Side-chain swaps in a nanobody designed against a RimI-like acetylase

The target was a ribosomal protein S18 acetylase RimI-like enzyme from an unclassified Janthinobacterium.

Target sequence: MFLPDNLDSLHTYAAKLGSHALRCEAWVAQKLVGLIAIYCNDHGTRTAFISNVSVLPDWYNRGIATQLLARAIEEARLAGMHEIRLEVDQDNASAIGLYCKAGFGKVSGTAQSIFMQRCIRI

Starting nanobody, numbered sequentially: QVQLVESGGGLVQAGGSLRLSCTASGRTLDDYRMAWFRQAPGKEREFLATVRWSSGSTYYMDSVKGRFTISRDKGKNTVYLQMDSLKPEDTAVYYCTANDVTNALGEYWGQGTQVTVSS

Backbone model:
Amino acid sequence: MFLPDNLDSLHTYAAKLGSHALRCEAWVAQKLVGLIAIYCNDHGTRTAFISNVSVLPDWYNRGIATQLLARAIEEARLAGMHEIRLEVDQDNASAIGLYCKAGFGKVSGTAQSIFMQRCIRI
Amino acid sequence: QVQLVESGGGLVQAGGSLRLSCTASGRTLDDYRMAWFRQAPGKEREFLATVRWSSGSTYYMDSVKGRFTISRDKGKNTVYLQMDSLKPEDTAVYYCTANDVTNALGEYWGQGTQVTVSS
Repeated sequence: MFLPDNLDSLHTYAAKLGSHALRCEAWVAQKLVGLIAIYCNDHGTRTAFISNVSVLPDWYNRGIATQLLARAIEEARLAGMHEIRLEVDQDNASAIGLYCKAGFGKVSGTAQSIFMQRCIRI
Repeated sequence: QVQLVESGGGLVQAGGSLRLSCTASGRTLDDYRMAWFRQAPGKEREFLATVRWSSGSTYYMDSVKGRFTISRDKGKNTVYLQMDSLKPEDTAVYYCTANDVTNALGEYWGQGTQVTVSS
């Protein structure tokens, strides 16, 4: 199957679905190809949590997850968050690499998963 | 498709406990992250806690940390929220969610269960 080589047809946006629940979505035409869900409701700690990062396999290696992550970080900043935390499976080297490049570092973990965190510049 | 059904809500005195259940049907949950939300009348929906189905790893928002415990029973395809030391401000409709971590289209919500904490 041929995939589009031209990312100009890619549309990204953030939609608020209820308070402080944000979906950063990537669309090609009428097909949802990527998603980050981020929750910004912890005003005590000002720590946002990314609960889901996914891109359809046919769309890997196109910078979609990178764009979505940058958008989610900006949306967390606009919501007044000072940090972002996520959990990633220990064996997901690709995702861990992505998060490291985006400035996340490991803060804790188990044999099966790790938590990573980055600060948001004010 | 995943169907989620919450149960276990009800009326409880402050300081009491309840256990909510959320049973999933239609799919195995190996690729899912399960979560609990709540919404009090006139207030915004609030993320509370999550569990990664495969690993059992959990994360809690500060407002419920130490009082609420999320867990899952793989044999029953069920996620639980054990709520201890309940306060009147915990009064809300509680929602269970399932998000497929591999598929952007795989988000599911239950219909909610009412929890009312009296003083």

All structures were computed, and every effect came from comparing predicted interfaces rather than from measurement.

The first trial was S54G/N103W. Binder S54 in CDR2 grazed target D89, and N103 in CDR3 grazed target S54 and L56. The variant was a weaker predicted binder than the starting design. G54 made no steady contact, while W103 lay against target L32, V33 and L56. Binder A104 lost its backbone hydrogen bond to target S54, suggesting that the large ring unsettled the loop.

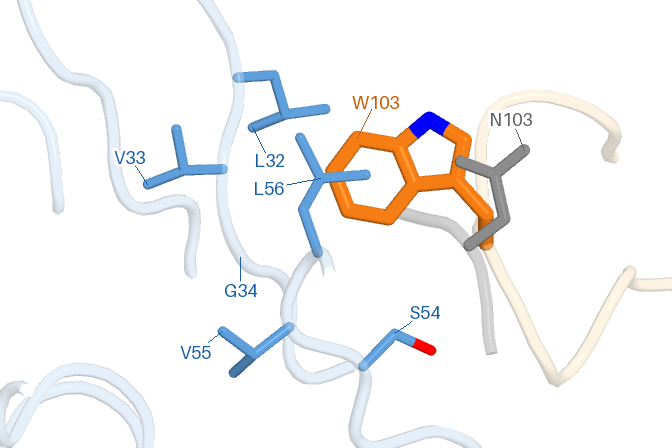
N103W beside target L32, V33 and L56, with the old side chain gray, the new one orange and target residues blue. The close-ups each come from a single predicted structure, whose polar contacts are dashed; the text goes by what most predictions agree on, which may be fewer bonds.

Next came R33S/R52K/S55Y. Binder R33 in CDR1 had a salt bridge to target E87 and a hydrogen bond to the target S51 backbone. In CDR2, R52 paired with target D89, and S55 touched target Q112. Following these swaps, predicted binding was far weaker, and no reliable pose emerged. Altering both arginines that faced the acidic patch was a plausible cause.

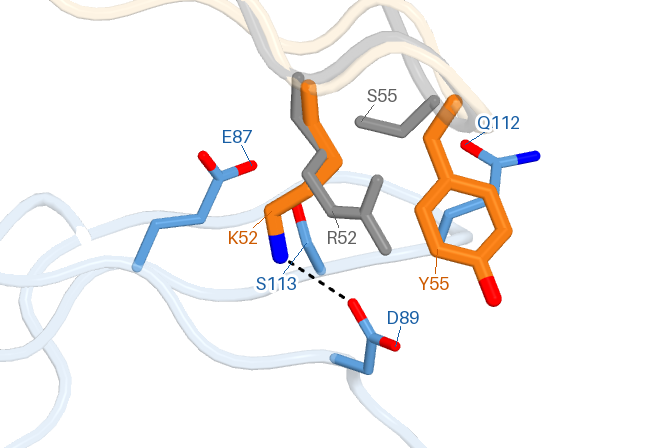
S55Y and R52K near target E87, D89 and Q112.

In S57V/L105E, the CDR2 serine had hydrogen-bonded to target E87, and the CDR3 leucine had rested on target L32. This variant was expected to bind worse. V57 touched target E87 and F115 but had no hydroxyl to offer, and E105 only skimmed L32, probably because a charge suited that nonpolar surface poorly.

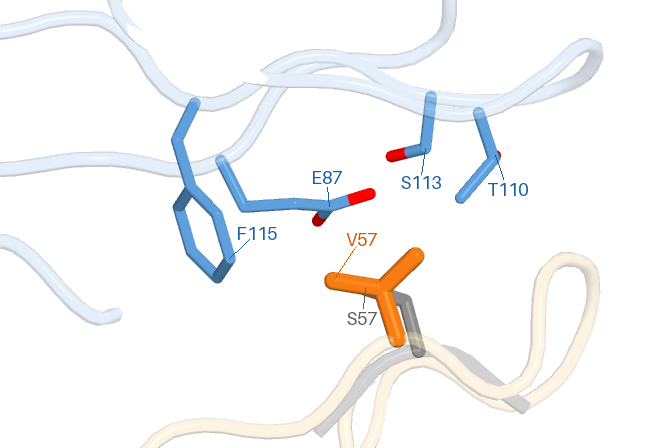
S57V near target E87 and F115.

S55G/N99R/D100Q removed the serine touching target Q112 and replaced two CDR3 residues that brushed target N52. Modelled engagement fell relative to the running best. G55 largely withdrew from Q112, yet R99 reached target A37, N52 and S51, and Q100 formed a backbone hydrogen bond with N52. These mostly added contacts did not explain the decline.

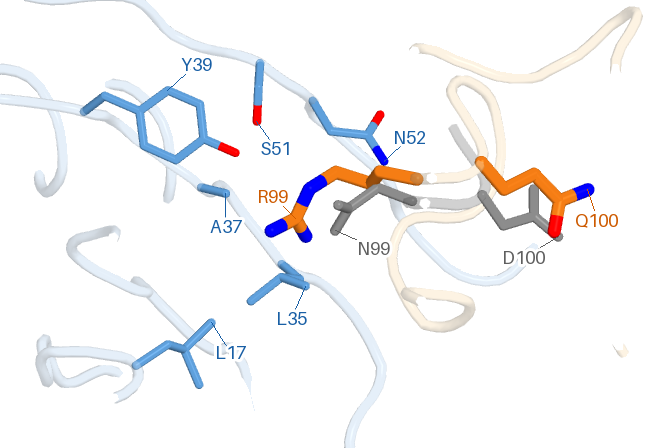
N99R and D100Q near target A37, S51 and N52.

D100H/A104Y changed the aspartate near target N52 and an alanine that sat against target L32 and G34, with a backbone hydrogen bond to target S54. The variant was a far weaker predicted binder and could not be placed with confidence. Tyrosine may have been too large for such a close approach.

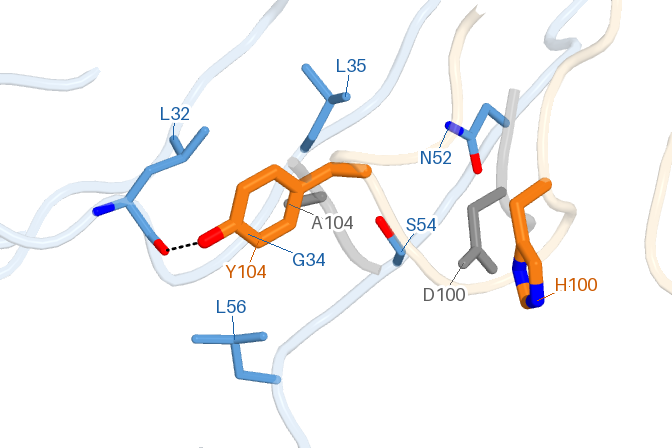
A104Y and D100H near target L32, G34, N52 and S54.

Y59W/A104G altered the same alanine and a CDR2 tyrosine lying on target F49, R85 and F115. Following these swaps, the nanobody was predicted to bind more strongly, and it became the running best. W59 covered target T47, F49 and R85. G104 kept the bond to target S54 but gave up the side-chain contacts, and framework E44 gained a salt bridge to target K16. The broader ring or a more closely seated CDR3 could have helped.

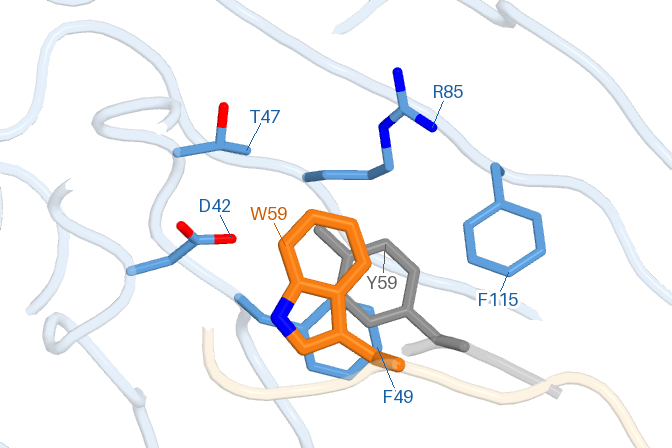
Y59W near target T47, F49, R85 and F115.

R52Y/S57I followed. Binder R52 touched target E87 and paired with D89, while S57 hydrogen-bonded to E87 and touched target F115. The variant was expected to bind far worse, and its pose was uncertain. Removing both a positive charge and a hydroxyl probably left the target's carboxylates short of partners.

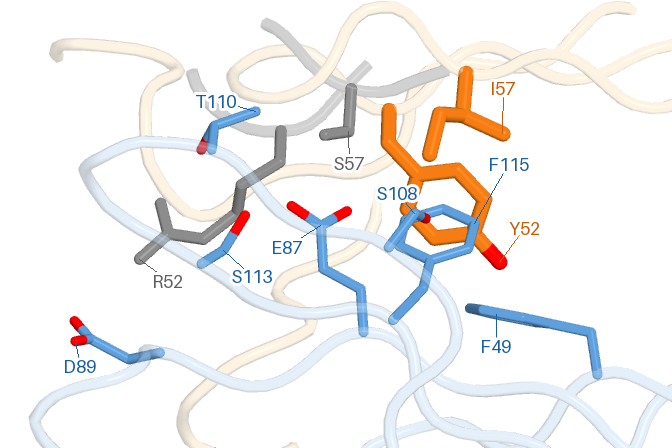
R52Y and S57I near target E87, D89 and F115.

W59Y/D100Q reverted the tryptophan on target T47, F49 and R85 and replaced an aspartate that now made backbone hydrogen bonds with target N52 and S54. Modelled engagement was comparable, and the running best was retained. Y59 exchanged T47 for target F115, and Q100 kept both bonds. Either ring seemed adequate at 59, hinting that A104G had contributed to the earlier gain, although D100Q clouded the comparison.

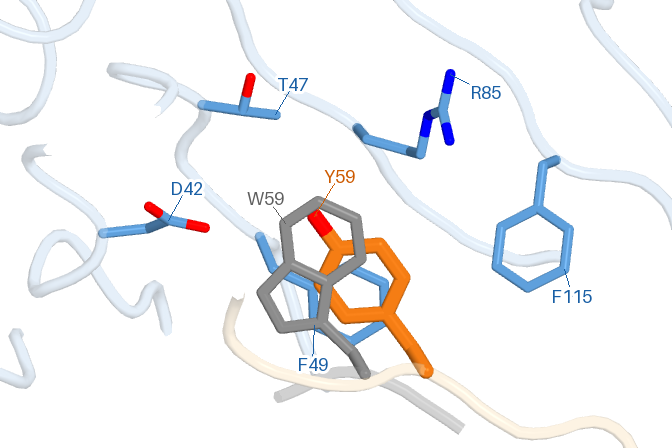
W59Y near target T47, F49, R85 and F115.

R52S/S54A replaced the arginine paired with target D89 and a binder serine that lightly touched target D89 and Q112. The variant was a far weaker predicted binder, with no dependable pose. Because that serine made so little contact, the missing salt bridge was the likelier cause.

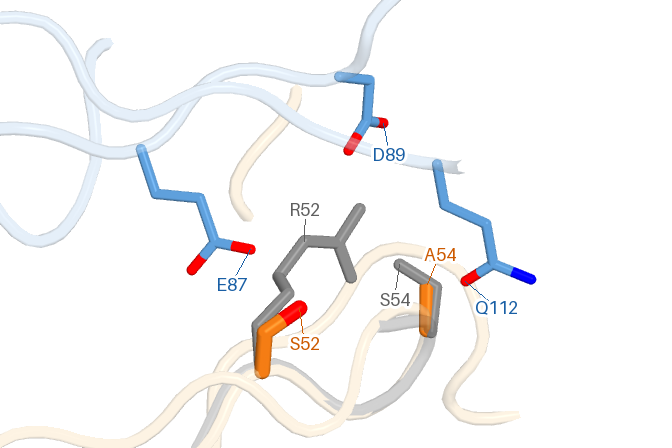
R52S and S54A, laid onto the earlier design's pose, near target E87, D89 and Q112.

In T50D/L105F, the CDR2 threonine had rested on target F49, and the leucine now spanned target L32 through L35, S54 and L56. After these swaps, predicted binding was far weaker and the placement unreliable. A carboxylate against F49 would be costly to bury, and a rigid ring may not have fitted the leucine's site.

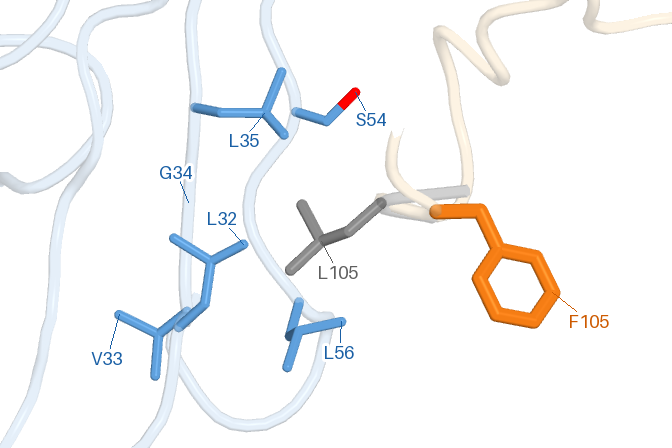
L105F, laid onto the earlier design's pose, near target L32, G34, L35 and L56.

A35F/E107Q changed a CDR1 alanine just reaching target Y39 and a CDR3 glutamate salt-bridged to target R23. This variant was expected to bind far worse, and no convincing complex was obtained. The salt bridge was forfeited, but crowding by phenylalanine at a normally inward-facing position may have mattered more.

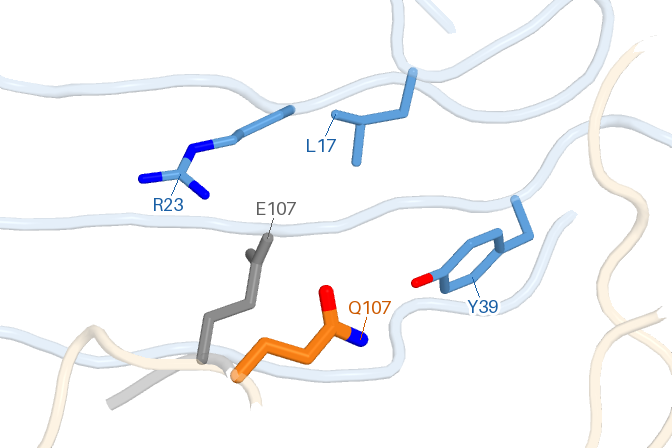
E107Q near target L17, R23 and Y39.

N103T/L105Y replaced an asparagine loosely adjoining target V55, P57 and Y60, and the leucine on the target patch around L32. Modelled engagement dropped sharply, leaving no trustworthy pose. Together with the phenylalanine variant, this suggested that aromatic rings were too bulky at 105, though neither was tried alone.

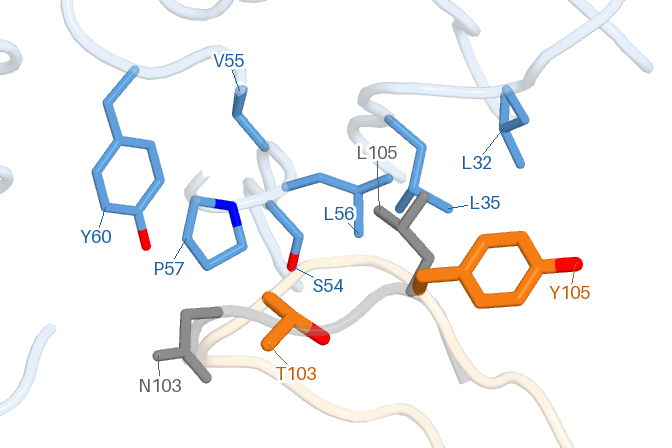
L105Y and N103T, laid onto the earlier design's pose, near target L32, L56, P57 and Y60.

S57G/L105G removed the hydroxyl bonded to target E87 and the leucine side chain on the L32 patch. The variant was a weaker predicted binder than the running best. G57 only grazed target E87 and F115, and G105 only grazed target R23 and L35. The lost hydrogen bond and uncovered nonpolar surface probably both counted.

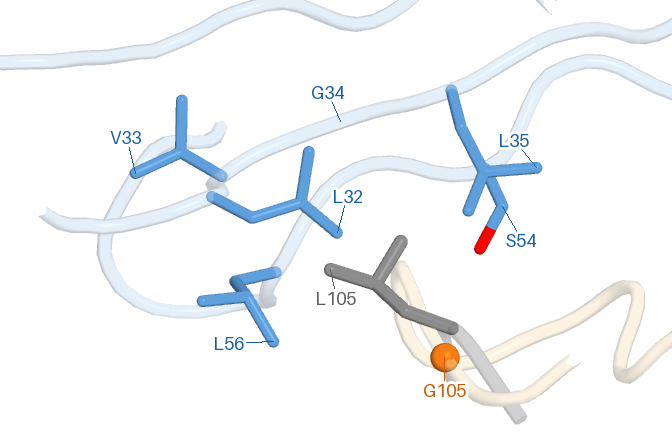
L105G near target L32, V33, G34 and L56.

R52H/S54P again changed the arginine paired with target D89 and the nearby binder serine that skimmed D89 and Q112. Following these swaps, predicted binding was far weaker, with an unresolved pose. Histidine, short and mostly neutral, was unlikely to preserve the salt bridge, and proline may have distorted CDR2.

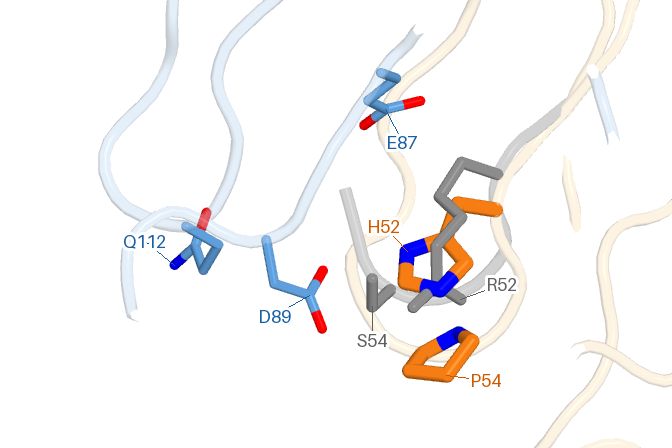
R52H and S54P near target E87, D89 and Q112.

A35L/S57D enlarged the alanine near target Y39 and replaced the serine bonded to target E87. The variant was expected to bind far worse and had no credible placement. Aspartate would put a negative charge beside E87, while leucine may have crowded position 35.

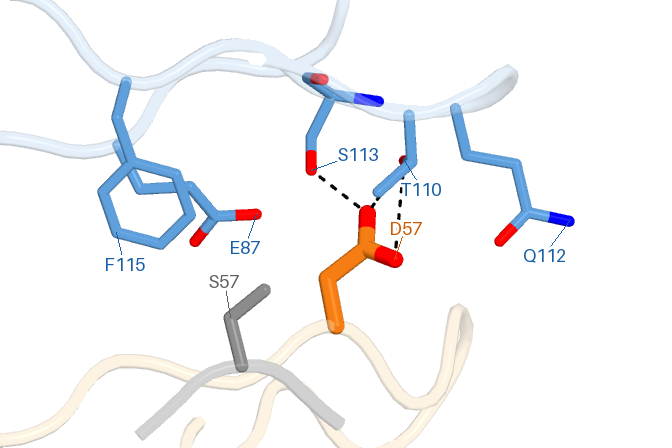
S57D near target E87, S113 and F115.

L105V/E107Y changed the leucine on the target's L32 patch and the glutamate paired with target R23. Modelled engagement improved greatly, and this variant became the running best. V105 retained target L32, V33, G34 and L56, while Y107 lay against target L17, R23 and L35. Framework F37 also reached L17. The salt bridge was thus dispensable here. Broader nonpolar burial plausibly outweighed it, though the two swaps were not separated.

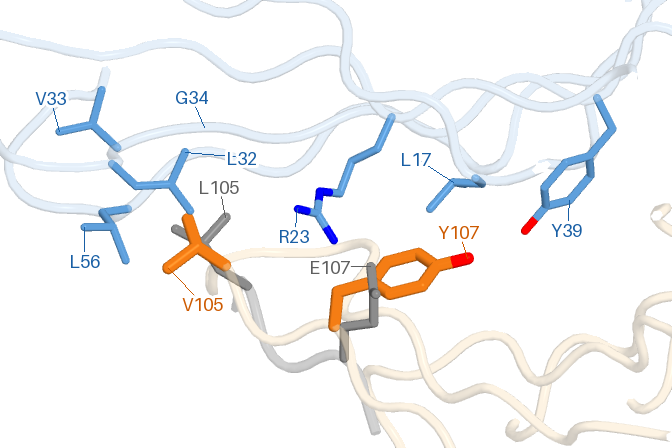
L105V and E107Y near target L17, R23, L32 and L56.

R52Q/G104H replaced the arginine paired with target D89 and the glycine whose backbone bonded to target S54. The variant was a far weaker predicted binder, and its pose was not reliable. Glutamine lacked the charge for D89, and histidine, like tyrosine earlier, probably overfilled position 104.

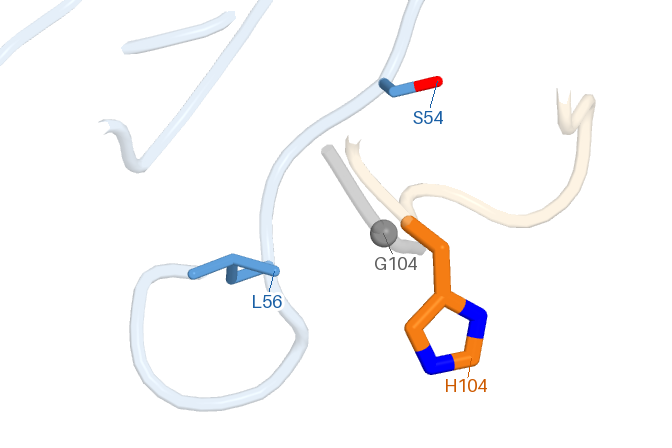
G104H near target S54 and L56.

In S55N/D100E/V101F, binder S55 had hydrogen-bonded to target E87, D100 had hydrogen-bonded to target S54, and V101 in CDR3 had touched target S51. Following these swaps, predicted binding was stronger, and the variant became the running best. N55 bonded to both target E87 and S113, E100 made a backbone hydrogen bond with target N52, and F101 rested on N52. Binder R52 added a salt bridge to E87, and S57 regained a hydrogen bond to it. This fuller polar network may have explained the gain, which could not be assigned to one swap.

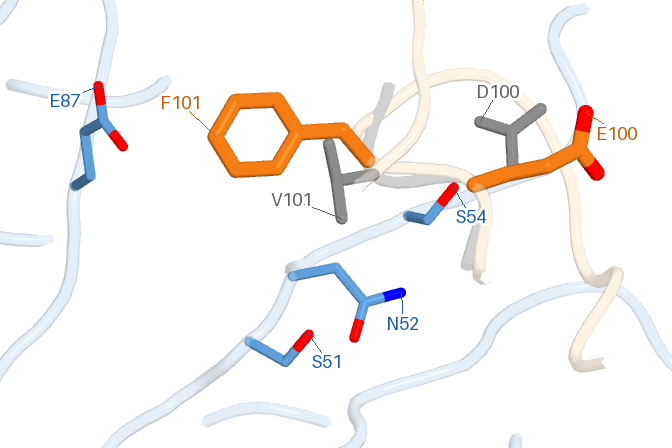
V101F and D100E near target S51, N52 and S54.

That variant was the overall best, carrying S55N/Y59W/D100E/V101F/A104G/L105V/E107Y. It had a confidently modelled interface and was predicted to bind far better than the starting design.

Final sequence: QVQLVESGGGLVQAGGSLRLSCTASGRTLDDYRMAWFRQAPGKEREFLATVRWSNGSTWYMDSVKGRFTISRDKGKNTVYLQMDSLKPEDTAVYYCTANEFTNGVGYYWGQGTQVTVSS

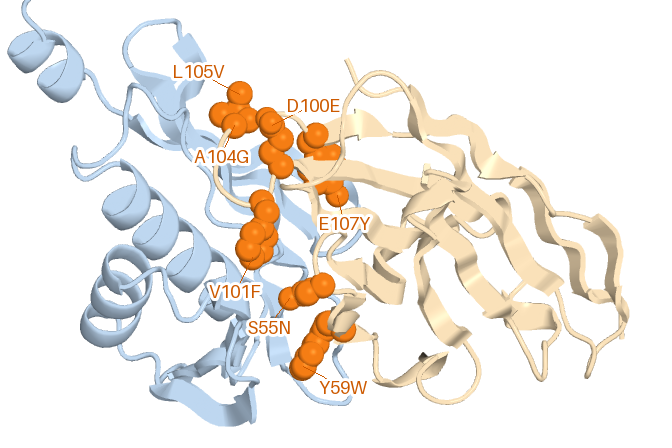
The final complex, with the target pale blue, the binder pale orange and side chains that differ from the start as orange spheres.

The predictions favored positive charges and hydrogen-bond donors facing target E87 and D89, supplied by binder R33, R52, N55 and S57. Every variant lacking R52 fared far worse, even with lysine, and every variant lacking S57 declined, although all carried other swaps. Around target F49, they favored keeping binder T50 and an aromatic residue at 59, with framework F37 and F47 against target Y39.

In CDR3, the predictions favored backbone hydrogen bonds to target N52, S54 and V55, a very small residue at 104, a compact aliphatic residue at 105 for target L32 and L56, and tyrosine at 107, which finally lay on target L17, L35 and A37 and hydrogen-bonded to Y39. With the caution that no swap was tried alone, they argued against larger side chains at binder 35 and 104, acids at 50 and 57, and aromatic, acidic or absent side chains at 105.